# Mutating a nanobody against a TetR/AcrR family regulator

The target is a TetR/AcrR family transcriptional regulator from Nocardiaceae.

Target sequence: MVNRDARGDAARTLALLWEGRYPRGDEAGQRTALSLDAIVEAATALADARGTAAVPLRAVGERLGCTAMALYTYVGGKDELLDVMYDRAHAAFAATPVASVAEWAERLLDLYVAHPWMLDLAHTRPVLGPHQQEVFEALLGLLLPTVDDRRDVAAIASSSFSLAAAAARSVVDARRQPHPQEPDAARGRSERMEALATAAPDFSDRFPLSTTMMDGATADGGGRHAGDVPPMEHAARDNLRRSVELLLAGSGRPPTA

Starting nanobody, numbered sequentially along the chain: QVQLQESGGGLVQPGGSLRLSCAASGSIYEILWAGWYRQVPGKERELVATISRFGYMNFADSARGRFTISRGNAKNTVYLQMNNLKPEDTAVYYCWSLLDTDDMTNTWGQGTQVTVSS

A model of the two together, with the target as the first chain:
């Protein structure tokens, strides 16, 4: 087992994230068509298509027409490559200004939906790359002028990130269900609702509040046509926006005396 | 004590332009973020455009594409160029600055009236 200083490993990865190479990133005296950008692009395409299990360096090398050994000049392994991929995926987010915390959260949700493998990484370790930091800086720039208490700023920022990630997980999971128009998937859901009605015929009597909320959720089909979005995805997106707006409303200035 | 002085407000016809400027004086602290908010009577103060000291920006949807925010070379001045003004842009515009103090202090200007006549 290699006994390595965690501070030294972090410094090496940070240099890769911020500078695009290791601190001693001397060229090995070779000119290649490879670049960290090309490696990250190929790996991202693989991860988008088949998840992070499809991103061993050999598979990335095959996509690029080179050996896995050639890639080790640029990245120390799969985990470090995933960190760079994670950070660089945020670049498109940061290229466009945001108008509100709700838009910030919705854009983060869209980023995770476009790259579902990011959700598997978002809670495992801090990735302090430049692009993710730009995303966080934008959020703080929205919050600090309107939220006086620094601890409330931190809580709202943390909550907004967590809400966006949870909403994205719901959307990703909804999209992984069998196609909504496939008979087996639709029949399975209908059979489960029928089984509930049989097993608990007094459900609405016992749980009137839950029944009321379920009726409202199923009756909210009007917004579904505005983008051909599945009902569960629409609900996740709507709930995200509403939840962020409630957080901000709760943090408003005290009433004038 | 930091004071923010706004200038450039006034009356303009629809489709016209104004340039707001905000100068900070009396500050020994760096300005981390600065920009503009606006308020219509009876409504909450709302974002127009803000910019960080490193150039990151936040923009309201209503301002995107029509307004440009920039900082002066001395880093103590922020400008808002407002083009294609509409009657709904009528508001009091407040300069905002976030100072690099231990508590990241918010500072606000007195406001300048922008009126887009119908």

All structures and binding effects described here come from computation, and none has been measured.

## Y56R/F59P/W96H

In the nanobody's CDR2, Tyr56 hydrogen-bonds to target Glu134 and lies against Glu137, while Phe59 rests on target Pro97 and pairs its backbone with Val98 and Ala99. In CDR3, Trp96 sits on target Pro145.

With all three replaced, the mutant ranks far lower than the start, which remains the baseline. No reliable binding pose emerges. Proline lacks an amide hydrogen and could disrupt the backbone pairing, but the other mutations may contribute.

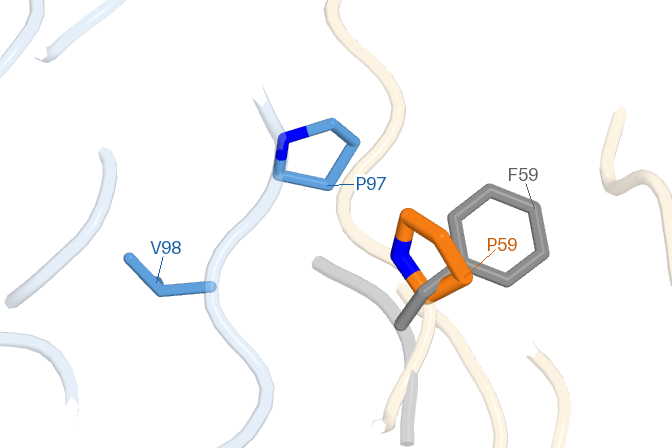
F59P beside target Pro97 and Val98, with the old side chain gray, the new one orange and target residues blue. Throughout, dashed lines are the polar contacts of just the one model drawn; the description keeps to bonds found in a majority of the models.

## N58F/M104F/N106G

Asn58 in CDR2 hydrogen-bonds to the backbone of target Ala138 and touches Leu142. In CDR3, Met104 lies against target Leu144 and Arg150, and Asn106 hydrogen-bonds to that leucine's backbone.

The modelled interface deteriorates sharply, leaving the nanobody without a convincing placement. Neither phenylalanine nor glycine can reproduce an asparagine's side-chain hydrogen bond, which is one plausible cause.

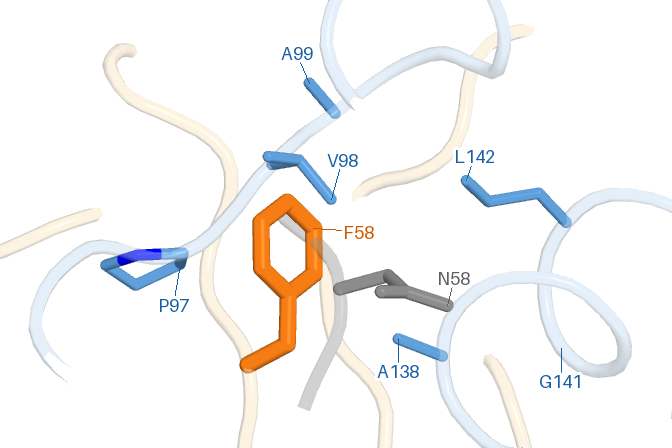
N58F among target residues including Ala138, Gly141 and Leu142.

## Y56N/F59L/D102E

This mutant replaces two CDR2 aromatics, Tyr56 over target Glu134 and Glu137 and Phe59 on target Pro97. It also lengthens Asp102, a CDR3 residue with no lasting target contact.

It ranks far higher and becomes the baseline. Asn56 only grazes the glutamates, Leu59 keeps the Pro97 contact and the backbone bond to Val98 but loses the one to Ala99, and Glu102 finds no stable partner. These contacts do not explain the gain, and no single mutation can take the credit.

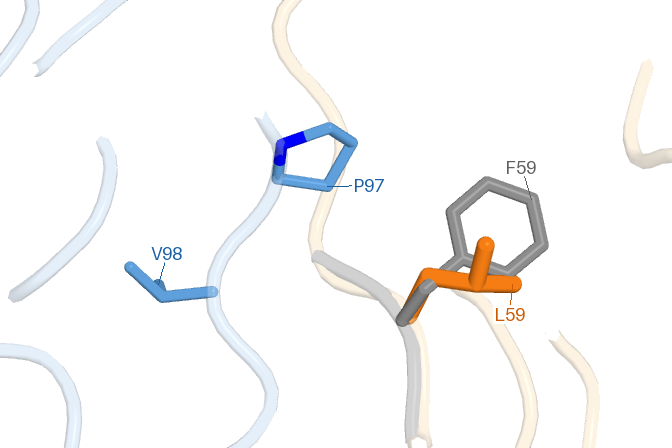
F59L next to target Pro97 and Val98.

## N56I

The nanobody's new Asn56, which just brushes Glu134 and Glu137 on a target helix, becomes isoleucine.

The modelled interface improves, and Ile56 joins the baseline. It packs against both glutamates and reaches target Ala138. A branched hydrocarbon probably suits this patch because the glutamates' methylene groups and the alanine's methyl offer nonpolar surface despite the nearby charges.

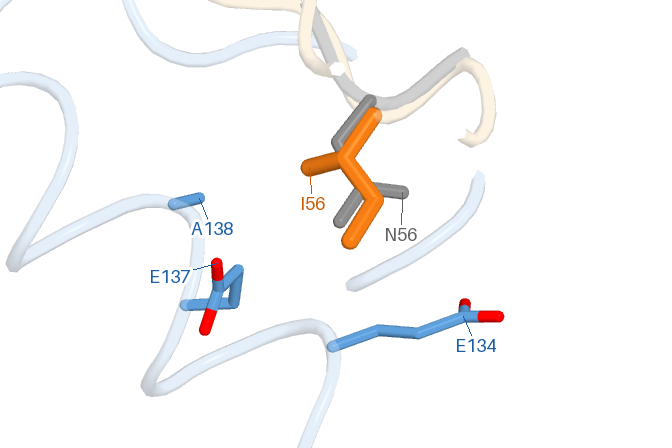
N56I with target Glu134, Glu137 and Ala138.

## W96V

Trp96 in CDR3, which lies against Pro145 in a target loop, is shortened to valine.

This mutation alone is expected to hurt binding badly, and no dependable pose remains. Proline rings pack well on aromatic faces, and valine is probably too small to supply what the indole does.

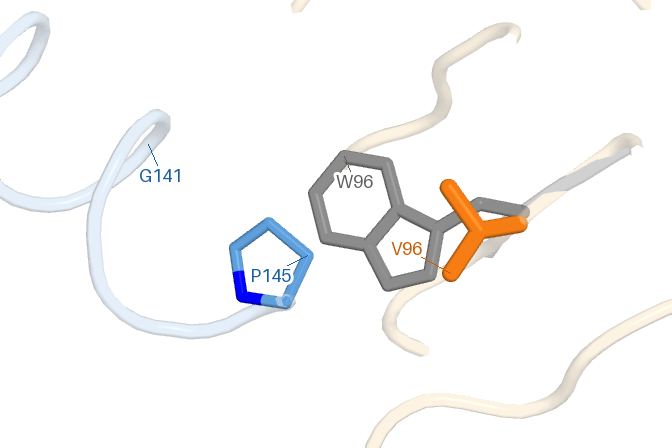
W96V near target Gly141 and Pro145.

## L98I

Leu98 in CDR3 contacts target Leu144. Isoleucine keeps its size but moves the branch toward the backbone.

The ranking is essentially unchanged, so the baseline keeps leucine. Ile98 leaves Leu144 and only skims target Arg150, and the nanobody's Met104 also loses its Leu144 contact. The exact packing here appears to be negotiable.

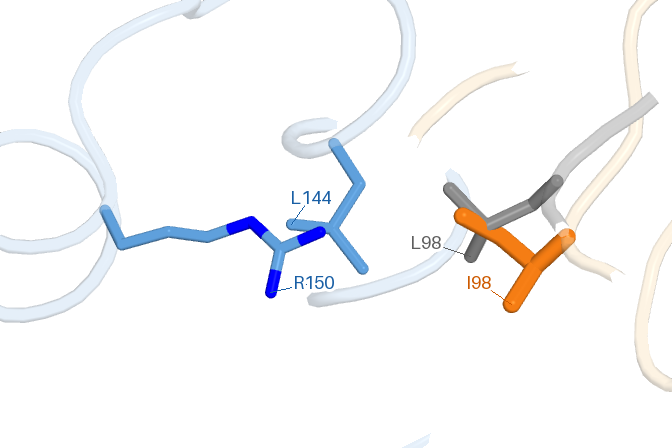
L98I with target Leu144 and Arg150.

## N58M/L59I/W96Y

In the baseline, Asn58 bonds to the backbone of target Ala138 and touches Leu142, Leu59 meets target Pro97 and Val98, and Trp96 covers target Pro145.

Changing them together ranks far lower and yields no trustworthy complex. Losing the asparagine's hydrogen bond while shrinking the aromatic ring could be responsible, although the effects cannot be separated.

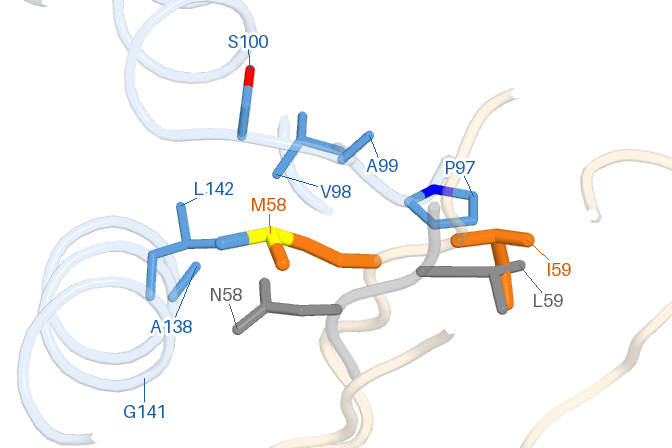
N58M and L59I amid target residues including Pro97, Val98, Ala138 and Leu142.

## I56R/N58I/M104Y

The nanobody's Ile56 and Asn58 both face the target helix, the first on Glu134, Glu137 and Ala138, the second on Ala138 and Leu142. Its Met104 touches target Leu144 and makes a backbone hydrogen bond to Arg150.

The modelled interface deteriorates severely, and the pose becomes uncertain. Arginine might look attractive beside two glutamates, but any such benefit seems to be outweighed, perhaps by the loss of Ile56 packing or the Asn58 amide.

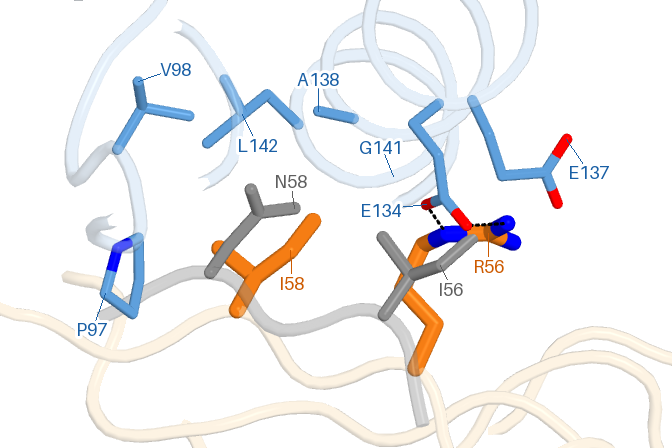
I56R and N58I with target residues including Glu134, Glu137, Ala138 and Leu142.

## N58H/L98N/D103L

Asn58, the hydrogen-bond partner of target Ala138, changes along with two CDR3 residues. Leu98 touches target Leu144, and Asp103 bonds through its backbone to target Arg150.

The combination is expected to hurt greatly, with no well-defined docking. Histidine can form hydrogen bonds, but its ring may not fit where the small amide does. The CDR3 mutations could add to the damage.

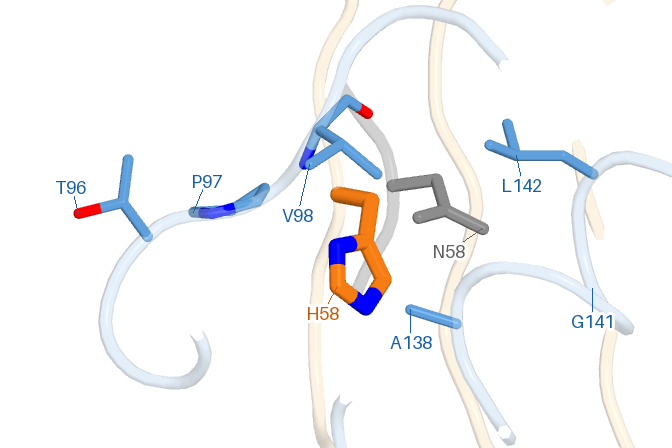
N58H near target Val98, Ala138, Gly141 and Leu142.

## L59G/W96Y/D103N

Here the nanobody gives up the Leu59 side chain on target Pro97, trades Trp96 on target Pro145 for tyrosine, and neutralizes Asp103, whose backbone bonds to target Arg150.

This mutant ranks far lower and cannot be placed with confidence. Glycine removes packing and may loosen the backbone that pairs with target Val98, while tyrosine may cover Pro145 less well.

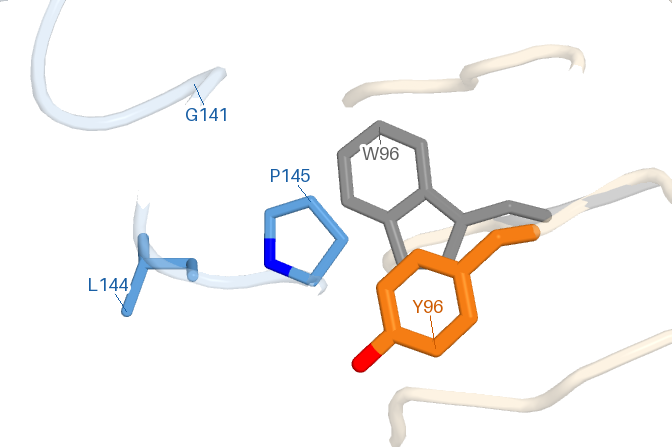
W96Y beside target Gly141, Leu144 and Pro145.

## W96F

The nanobody's Trp96, against target Pro145, becomes phenylalanine with nothing else altered.

The mutant ranks lower, so tryptophan stays. Phe96 still packs on Pro145, and the pose survives, unlike with valine. This suggests that an aromatic face does part of the job and the broader indole does it better.

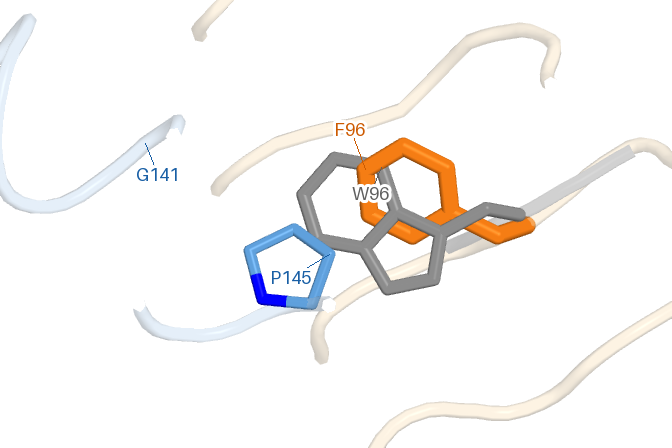
W96F with target Gly141 and Pro145.

## M104L

Met104 in CDR3, which packs against target Leu144 and bonds through its backbone to Arg150, becomes leucine.

The change is expected neither to help nor to hurt appreciably, and methionine is retained. Leu104 makes only glancing contact with Leu144, and the bond to Arg150 is gone, so these contacts probably contribute little.

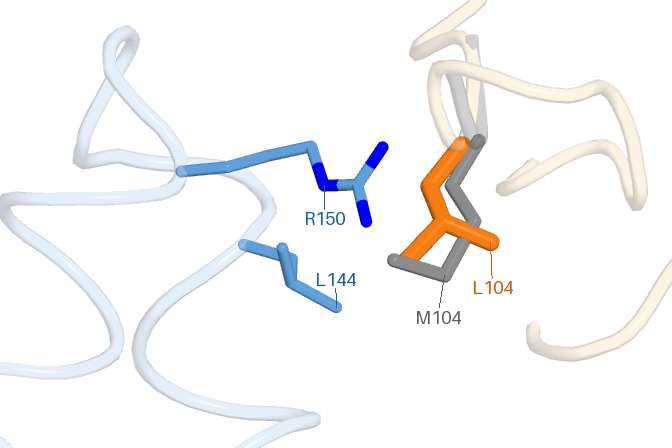
M104L near target Leu144 and Arg150.

## L59T/D103E/N106M

Leu59 in CDR2 rests on target Pro97 and pairs with Val98. In CDR3, the Asp103 backbone bonds to target Arg150, and Asn106 bonds to the backbone of target Leu144.

The modelled interface deteriorates markedly, though a pose persists. Thr59 keeps the backbone pairing but loses Pro97, Glu103 has no stable contact, and Met106 touches Leu144 without a hydrogen bond. Elsewhere the nanobody's Tyr37 gains target Thr146, but its Leu47 leaves target Ala99, and its Leu98 and Met104 leave Leu144. The cost probably reflects losses spread across the interface.

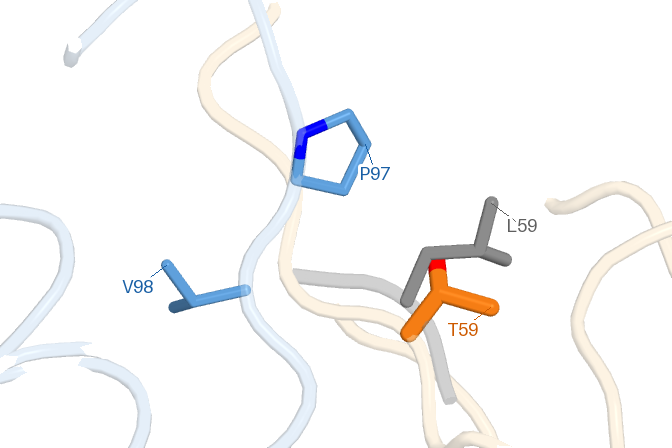
L59T beside target Pro97 and Val98.

## N58K/L59P/N106L

All three nanobody residues hydrogen-bond to the target's main chain: Asn58 to Ala138, Leu59 through its own backbone to Val98, and Asn106 to Leu144.

The mutant ranks far lower, with no credible binding geometry. Proline cannot donate a backbone hydrogen bond, leucine has no polar side chain, and lysine is much longer than asparagine, so several anchors may fail together.

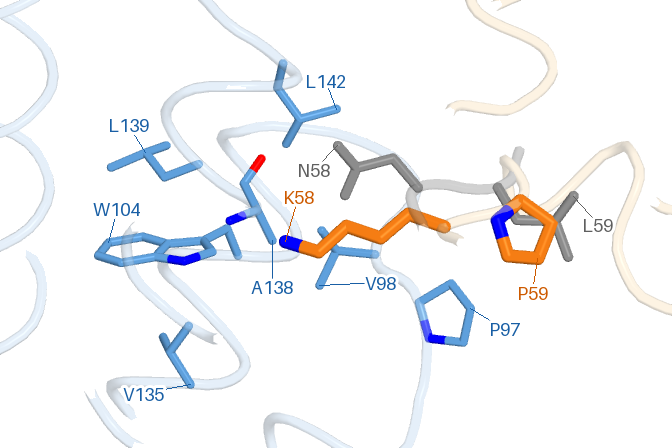
N58K and L59P among target residues including Pro97, Val98, Ala138 and Leu142.

## L59V/L98N/N106D

The nanobody's Leu59 contacts target Pro97 and Val98, while its Leu98 and Asn106 hold target Leu144 by packing and a hydrogen bond, respectively.

These mutations are expected to hurt, and the baseline stands. Val59 preserves both contacts, Asn98 merely grazes target Arg150, and Asp106 forms a salt bridge with that arginine in place of the Leu144 bond. The nanobody's Tyr37 gains target Thr146 and its Trp96 gains Leu144, which Met104 loses. The new charge pair apparently fails to repay what is given up around Leu144.

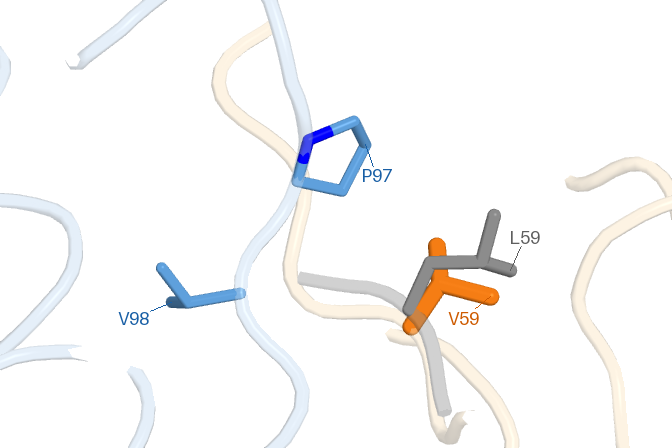
L59V with target Pro97 and Val98.

## Y56I/F59L/D102E and what the target wants

The best design carries Y56I/F59L/D102E, reached through Y56N/F59L/D102E and then N56I. It ranks far higher than the start, and its interface is predicted with confidence.

Final sequence: QVQLQESGGGLVQPGGSLRLSCAASGSIYEILWAGWYRQVPGKERELVATISRFGIMNLADSARGRFTISRGNAKNTVYLQMNNLKPEDTAVYYCWSLLDTEDMTNTWGQGTQVTVSS

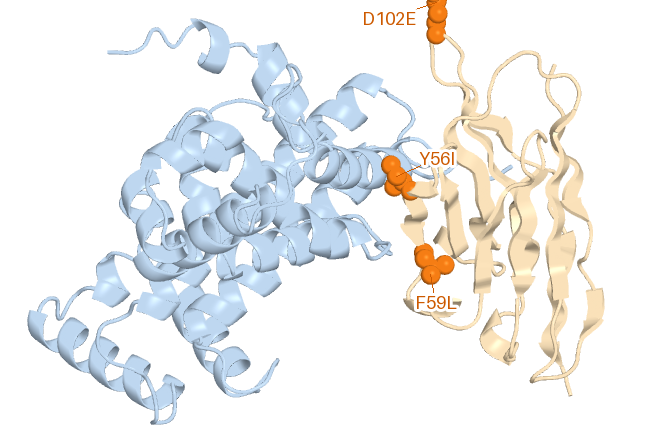
The final complex, with the target pale blue, the nanobody pale orange and side chains that differ from the start as orange spheres.

The predictions favor a large aromatic at nanobody position 96 against target Pro145, with tryptophan the best of those tried. At 56 they prefer isoleucine to asparagine over target Glu134, Glu137 and Ala138. Single mutations support both preferences. They also favor Asn58 and Asn106, whose amides bond to the target's backbone, and a nonpolar residue such as leucine at 59 that covers target Pro97 while pairing with Val98, although that evidence comes only from combined mutations.

The nanobody's Trp33 on the target helix, its Tyr37 and Trp108 on Pro145, and salt bridges from its Glu44 and Arg64 to target Arg253 and Glu103 also line the modelled interface but remain untested. Nanobody positions 98 and 104 tolerate the conservative hydrophobic swaps tried. The predictions argue against shrinking Trp96 and, less directly, against replacing either asparagine or putting proline, glycine or threonine at 59. Adding a charge opposite to a nearby target residue does not rescue any combination that includes one.